The binder covers a patch made of one face of a target helix, the loop beside it, and the first turn of the helix that follows the loop. The helix offers a mix of small polar, acidic and greasy side chains, while the loop is rich in proline and other hydrophobic residues. The target is a response regulator from an unclassified Bradyrhizobium, a member of the family that bacteria use to relay signals. Every structure and every verdict on binding here is computed from a modelled interface, not measured at the bench.

Target sequence: MNEAIAVLVVDDDTSIQSIVEETLSDGGFSPTVASTGEEAAILLNANSYRAIVIDVAFGRDRVRGWSVARRARAFNPALPVIYITGGNADEWAVEGVPNSILLTKPFVPTQLVTVVSQLLNAGPGPIAPETAR

Starting binder, a 74-residue minibinder: SRVYVVTMPDGRRVRITLDELIRLAAEIKEPEYQPPLEEFLRAALKAKTEERARGWMEEGLEYVEQVRAALAAQ

Computed backbone of the complex, before any changes:
């Protein structure tokens, strides 16, 4: 049934939404975009996703991005979570949900696809953060 | 050529064309930075909508500035 893997993308920046959506689609995933945490919650309540990609800077308040991930894990405690941030790993180390991946902006298309694929194929333990280089 | 208005992490709005980004990227001689620069430029060139192209232009310029800052700190 699920030939394309459903991924929820949470980001209020239309340009970032567009490039993440394009990249995931080209990588064989089925992305759905939520522009707010409220929209994400509605989608999570109504649908099953194999992963969630969250830009932690959306909505001016970085606390909202971290909160979205925690709410997503309340719906599915094992949900793979990828954070996108322009910030640093220190905040992720404190605020990130367990077994999540941090992807720092700027990122290239292959980084995003690789990170999502690695997390869905789940190795042992937490996956180390990947940085754009 | 088309001018994109991109917003940088510090809030600056920058007007830039693909040709200008290519020129900025070419000024970075260190080979370890070239594969990501090439990927950003290719993504912007191949983008099928203006919004997608602008997204890649923004990511690419952000990367260029990040590299320049890192090199200046050496």
């Amino acid at each position: 049934m699920n030939e394309a893997i459903a991924v929820l993308v949470v980001d209020d920046d239309t340009s970032i939404q567009s490039i993440v959506e394009e990249t995931l689609s080209d990588g064989g995933f089925s992305p759905t975009v939520a522009s707010t945490g409220e929209e994400a919650a509605i989608l999570l309540n109504a649908n099953s996703y194999r992963a969630i990609v969250i830009d932690v800077a959306f909505g001016r308040d970085r606390v909202r991005g971290w909160s979205v991930a925690r709410r997503a894990r309340a719906f599915n405690p094992a949900l793979p979570v990828i954070y996108i941030t322009g910030g640093n790993a220190d905040e992720w180390a404190v605020e990130g949900v367990p077994n999540s991946i941090l992807l720092t902006k700027p990122f290239v298309p292959t980084q995003l696809v690789t990170v999502v694929s690695q997390l869905l194929n789940a190795g042992p333990g937490p996956i180390a953060p990947e940085t754009a280089r | 050529s088309r001018v994109y208005v991109v917003t940088m992490p510090d809030g600056r709005r920058v007007r830039i064309t693909l040709d200008e980004l290519i020129r900025l990227a070419a000024e970075i001689k260190e080979p370890e930075y070239q594969p990501p620069l090439e990927e950003f430029l290719r993504a912007a060139l191949k983008a099928k909508t203006e919004e997608r192209a602008r997204g890649w232009m923004e990511e690419g310029l952000e990367y260029v500035e990040q590299v320049r800052a890192a090199l200046a700190a050496q």

On the target, the helix contributes T14 to D26 and the loop side K105 to T110. Binder helix 2 reaches the loop side through E39 and F40. Binder helix 3 spans both regions, with E51, R52, R54 and W56 toward the target helix and E59, E62, Y63 and Q66 toward P106. This design is the first baseline.

## Variant 1: F40W and E58L

When F40W and E58L are introduced together, the complex with the target is predicted to be weaker, and the baseline stands. In the baseline, F40 on helix 2 lies against the target's P106, F107 and V108, while E58 on helix 3 sits near D13, a pairing of like charges. The variant has no reliable modelled pose, so its contacts are unknown. Tryptophan's extra bulk may not suit the loop, but the two swaps can't be separated.

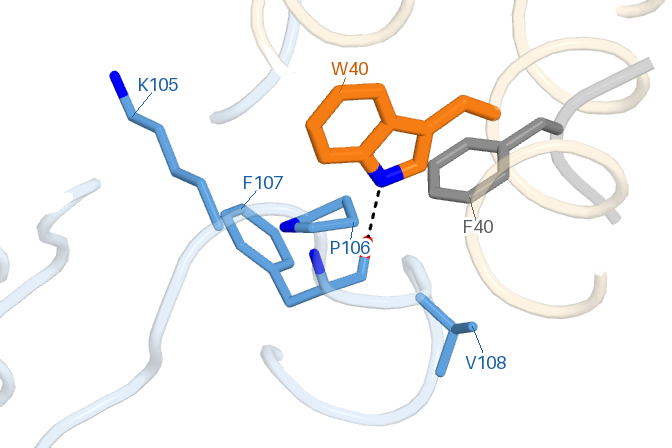
F40W beside the target's K105, P106, F107 and V108, with the old side chain in gray, the new one in orange and the target in blue. In every panel, a dashed line is a polar contact in that particular model; the text counts only contacts that most of the models share.

## Variant 2: E39I

With E39I in place, predicted binding falls, and the baseline is kept. E39, on helix 2, touches V108, P109 and T110, and its side chain hydrogen-bonds to both the backbone and the side chain of T110. No dependable pose shows what I39 does instead. A likely reason is polarity: isoleucine's side chain can't form hydrogen bonds.

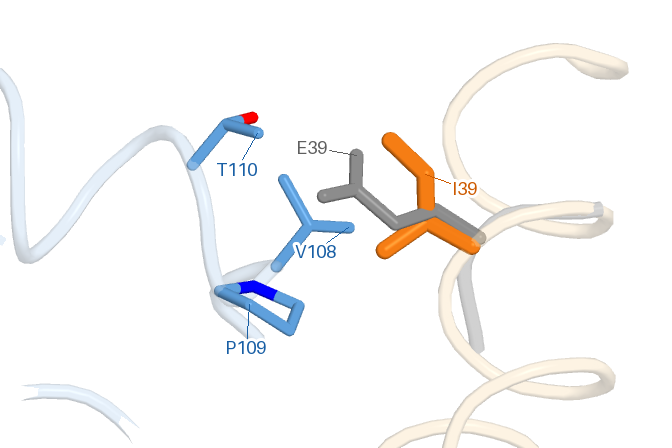
E39I laid onto the earlier design's pose, near the target's V108, P109 and T110.

## Variant 3: A43L

Predicted binding of the target by this binder after A43L deteriorates, so the baseline doesn't change. A43 sits on the helix 2 side of the interface, with only a marginal contact to the target's P109. The model can't place L43 with confidence. Leucine is much larger than alanine, and it may crowd a spot where the helix runs close to the target.

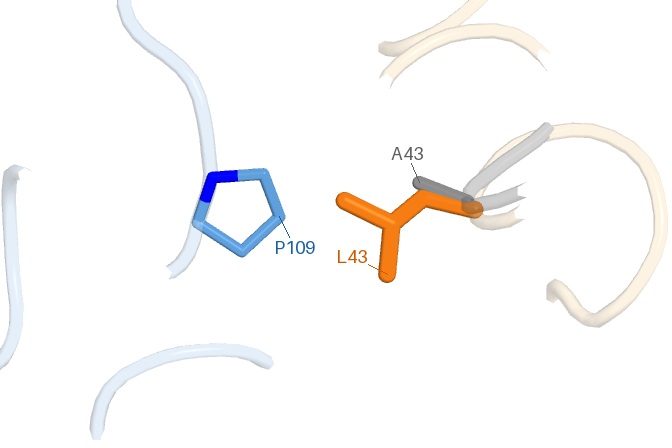
A43L laid onto the earlier design's pose, near the target's P109.

## Variant 4: G55N

When G55N is introduced, the complex with the target is predicted to be weaker, and the swap is dropped. G55, on helix 3, only grazes the target's S15 and I19. The contacts of N55 can't be read, for want of a trustworthy pose. Glycine has no side chain, so asparagine probably adds bulk where there is little room.

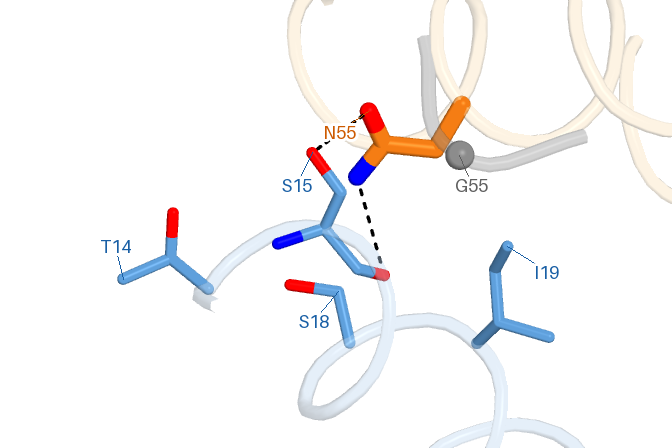
G55N beside the target's T14, S15, S18 and I19.

## Variant 5: K48L and Y63E

With K48L and Y63E in place, predicted binding falls, and the baseline remains. K48, in the loop before helix 3, makes slight contact with the target's E22, and Y63, on helix 3, rests against P106. Neither new side chain has a position worth trusting. Losing tyrosine's aromatic ring beside a proline may hurt, though K48L could equally be responsible.

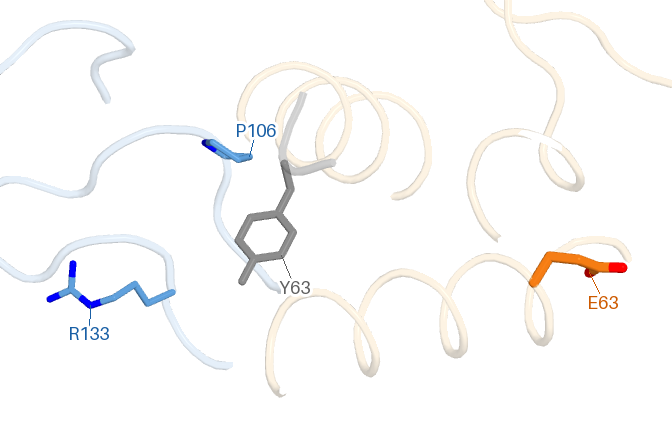
Y63E laid onto the earlier design's pose, near the target's P106 and R133.

## Variant 6: R54Y and E59A

Predicted binding after R54Y and E59A deteriorates, and neither swap is carried forward. Both positions are on helix 3. R54 hydrogen-bonds to the target's S15; E59 touches I19 and P106, and its side chain hydrogen-bonds to the backbone of F107. The model is unsure where the variant sits. Alanine is too small to cover what E59 covered, which may matter, but the pair leaves the blame unassigned.

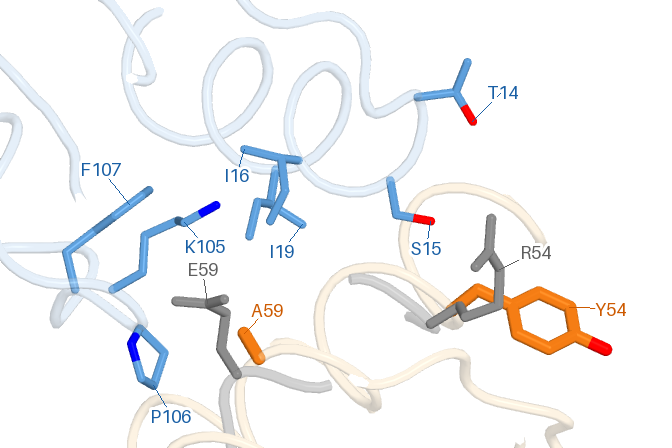
R54Y and E59A beside the target's T14, S15, I16, I19, K105, P106 and F107.

## Variant 7: R52S

When R52S is introduced, the complex with the target is predicted to be far tighter, and this variant becomes the baseline, carrying S52 forward. R52, on helix 3, touched the target's S18 and E22 and formed a salt bridge with E22. S52 gives up that salt bridge but hydrogen-bonds to E22, and it touches I19 as well as S18 and E22.

Nearby, A43 now rests against P109, and K48 touches E22 and hydrogen-bonds to it through its own backbone. W56 loses its hydrogen bond to E22. Serine's small size may let this side of the interface close up while keeping a polar partner for E22.

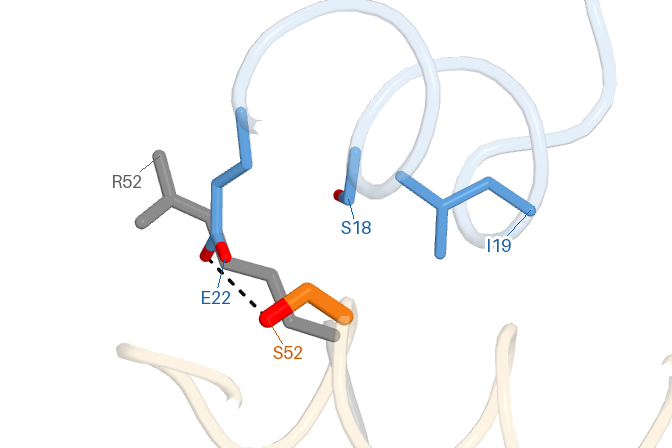
R52S beside the target's S18, I19 and E22.

## Variant 8: W56I

With W56I in place, predicted binding falls sharply, and the S52 baseline holds. W56, on helix 3, spans both parts of the patch, touching the target's I19, F107, V108 and P109. The modelled pose of I56 is too uncertain to interpret. Isoleucine is much smaller than tryptophan and probably can't cover the same area.

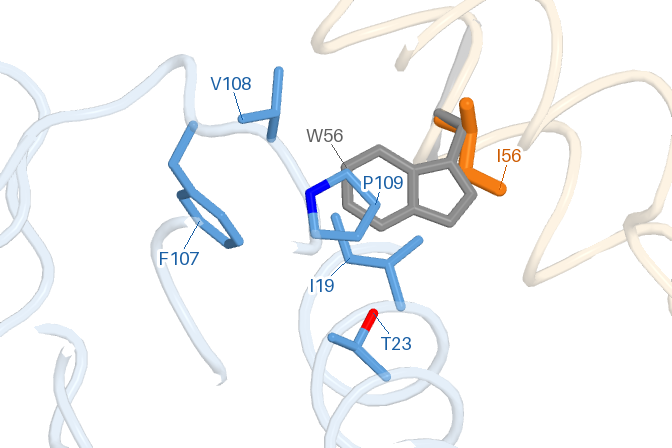
W56I laid onto the earlier design's pose, near the target's I19, T23, F107, V108 and P109.

## Variant 9: L24M and W56Y

Predicted binding after L24M and W56Y deteriorates by a wide margin, and the baseline is unchanged. L24, on helix 1, has no steady contact with the target, whereas W56 holds the broad greasy contact just described. Again there is no firm pose. Tyrosine keeps an aromatic ring but is smaller and more polar than tryptophan, a plausible cause, although L24M hasn't been tested alone.

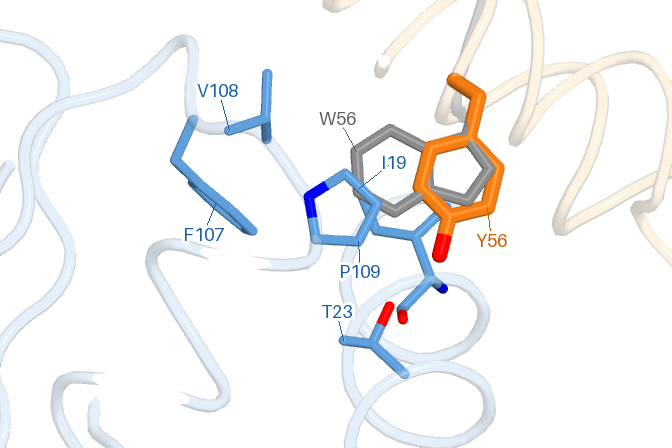
W56Y laid onto the earlier design's pose, near the target's I19, T23, F107, V108 and P109.

## Variant 10: T49A and Y63L

When T49A and Y63L are introduced, the complex with the target is predicted to be much weaker, so both are left out. T49, in the loop before helix 3, just reaches the target's E22; Y63 rests against P106. The new contacts can't be resolved. Leucine is greasy but lacks tyrosine's ring, which may be what P106 misses, with T49A as a possible contributor.

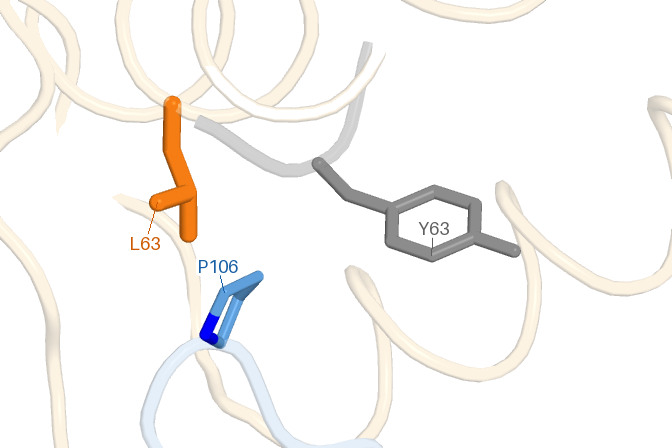
Y63L laid onto the earlier design's pose, near the target's P106.

## Variant 11: A43V

With A43V in place, predicted binding falls a long way, and A43 stays. In the current baseline, A43 sits directly against the target's P109. No credible placement exists for V43. Valine is only modestly larger than alanine, yet even that may be too much in a tight spot.

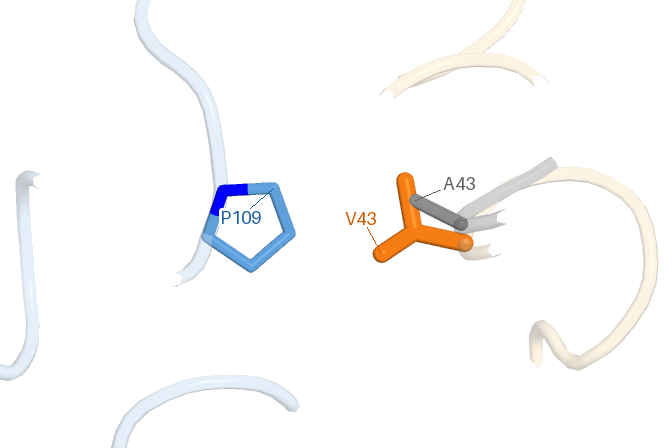
A43V laid onto the earlier design's pose, near the target's P109.

## Variant 12: E62P

Predicted binding after E62P deteriorates greatly, and the baseline survives. E62, on helix 3, lies against the target's P106. The model offers no pose to rely on for P62. Proline fits poorly inside a helix, so the swap may disturb helix 3 itself, which carries much of the interface.

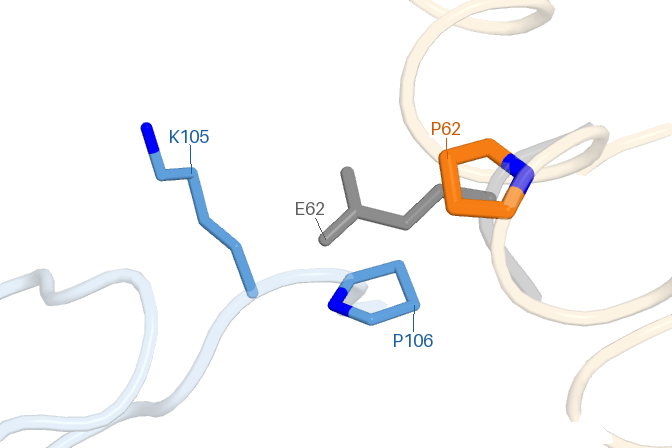
E62P laid onto the earlier design's pose, near the target's K105 and P106.

## Variant 13: W56L

When W56L is introduced, the complex with the target is predicted to be much weaker, and W56 is retained. The tryptophan's contacts with the target's I19, F107, V108 and P109 are again at stake, and what L56 makes of them is unclear. Leucine is greasy, so lost size is the likelier problem.

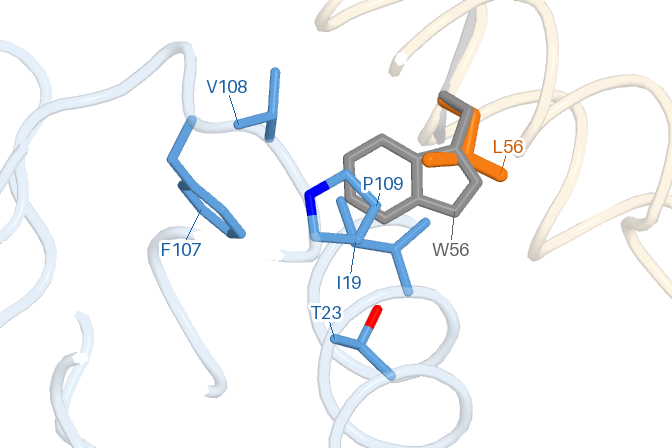
W56L laid onto the earlier design's pose, near the target's I19, T23, F107, V108 and P109.

## Variant 14: G55N on the S52 baseline

With G55N in place, now alongside S52, predicted binding falls sharply, and the baseline stays put. G55 still has only faint contact with the target's S15 and I19, and N55 still can't be placed confidently. The added bulk of asparagine remains the simplest explanation.

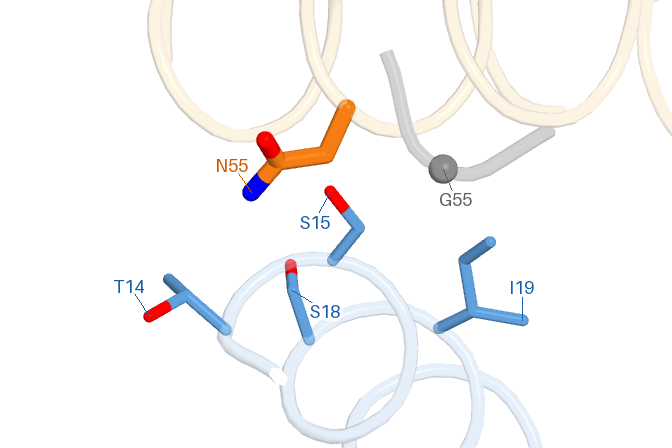
G55N beside the target's T14, S15, S18 and I19, in the S52 background.

## Variant 15: E39K and F40K

Predicted binding after E39K and F40K deteriorates severely, and the baseline is kept. E39 hydrogen-bonds to the target's T110 and touches V108 and P109; F40 covers P106, F107 and V108. In the variant, the binder settles into a different pose and neither lysine keeps a steady contact. Putting a charge in place of greasy F40 is a likely factor, but the swaps came as a pair.

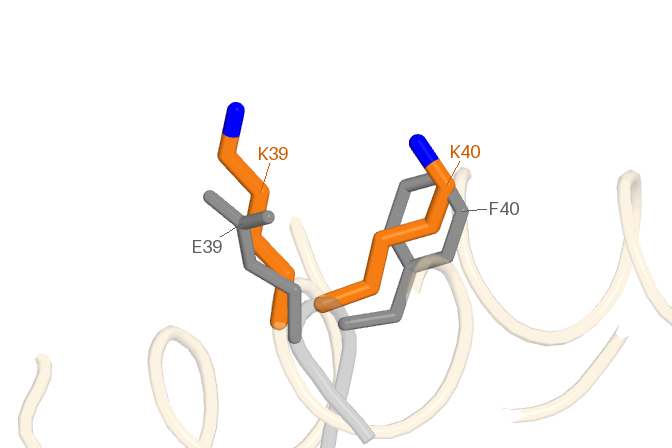
E39K and F40K, with the old binder laid onto the new pose and no target residue close enough to be drawn.

## Variant 16: E59F and Q66R

When E59F and Q66R are introduced, the complex with the target is predicted to be tighter, and both swaps join the baseline. E59 touched the target's I19, K105 and P106 and hydrogen-bonded to the backbone of F107. F59 loses that bond but touches I16, I19, K105, P106 and F107. R66 keeps Q66's contact with P106 and adds a hydrogen bond to the backbone of K105, while W56 no longer touches F107. A large aromatic side chain suits this greasy stretch, though the share due to each swap is unknown.

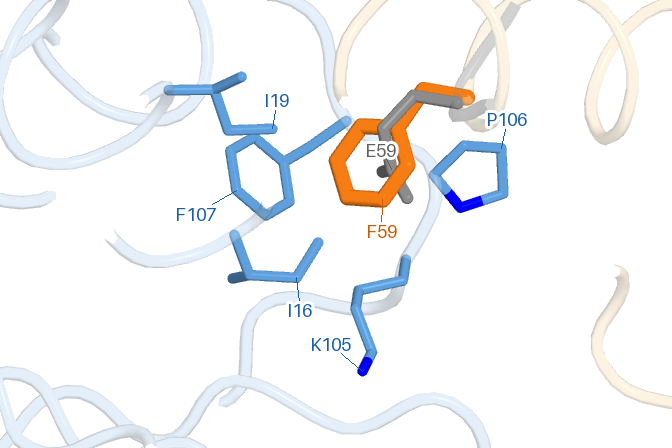
E59F beside the target's I16, I19, K105, P106 and F107.

## The best design

The best design carries R52S, E59F and Q66R, and is predicted to bind far more tightly than the starting binder. Its modelled interface is confident, and K48 now also forms a salt bridge with the target's D26.

Final binder: SRVYVVTMPDGRRVRITLDELIRLAAEIKEPEYQPPLEEFLRAALKAKTEESARGWMEFGLEYVERVRAALAAQ

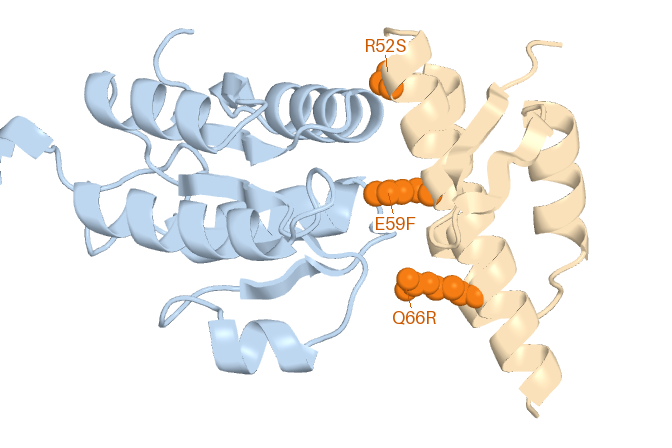
The whole final complex, with the target in pale blue, the binder in pale orange and the side chains that differ from the start as orange spheres.

## What this target wants from a binder

The predictions favor a broad aromatic anchor at W56, where isoleucine and leucine each fail alone and tyrosine fails alongside another swap. They also favor a large aromatic at position 59, across I16, I19 and the P106 loop, with the caveat that E59F arrived with Q66R. Y63 and F40 look worth keeping against the loop, but every test of them included a second swap.

Polar groups matter at chosen points. E39 suits T110, and isoleucine alone is a poor substitute. At position 52, small, polar serine is favored over arginine near E22. Arginine at 66 may help by reaching the backbone of K105.

Where the helices run close to the target, small is favored: alanine at 43 over leucine or valine, and glycine at 55 over asparagine. Proline at 62 is best avoided. Whether any of these designs truly binds remains unknown until someone tests it.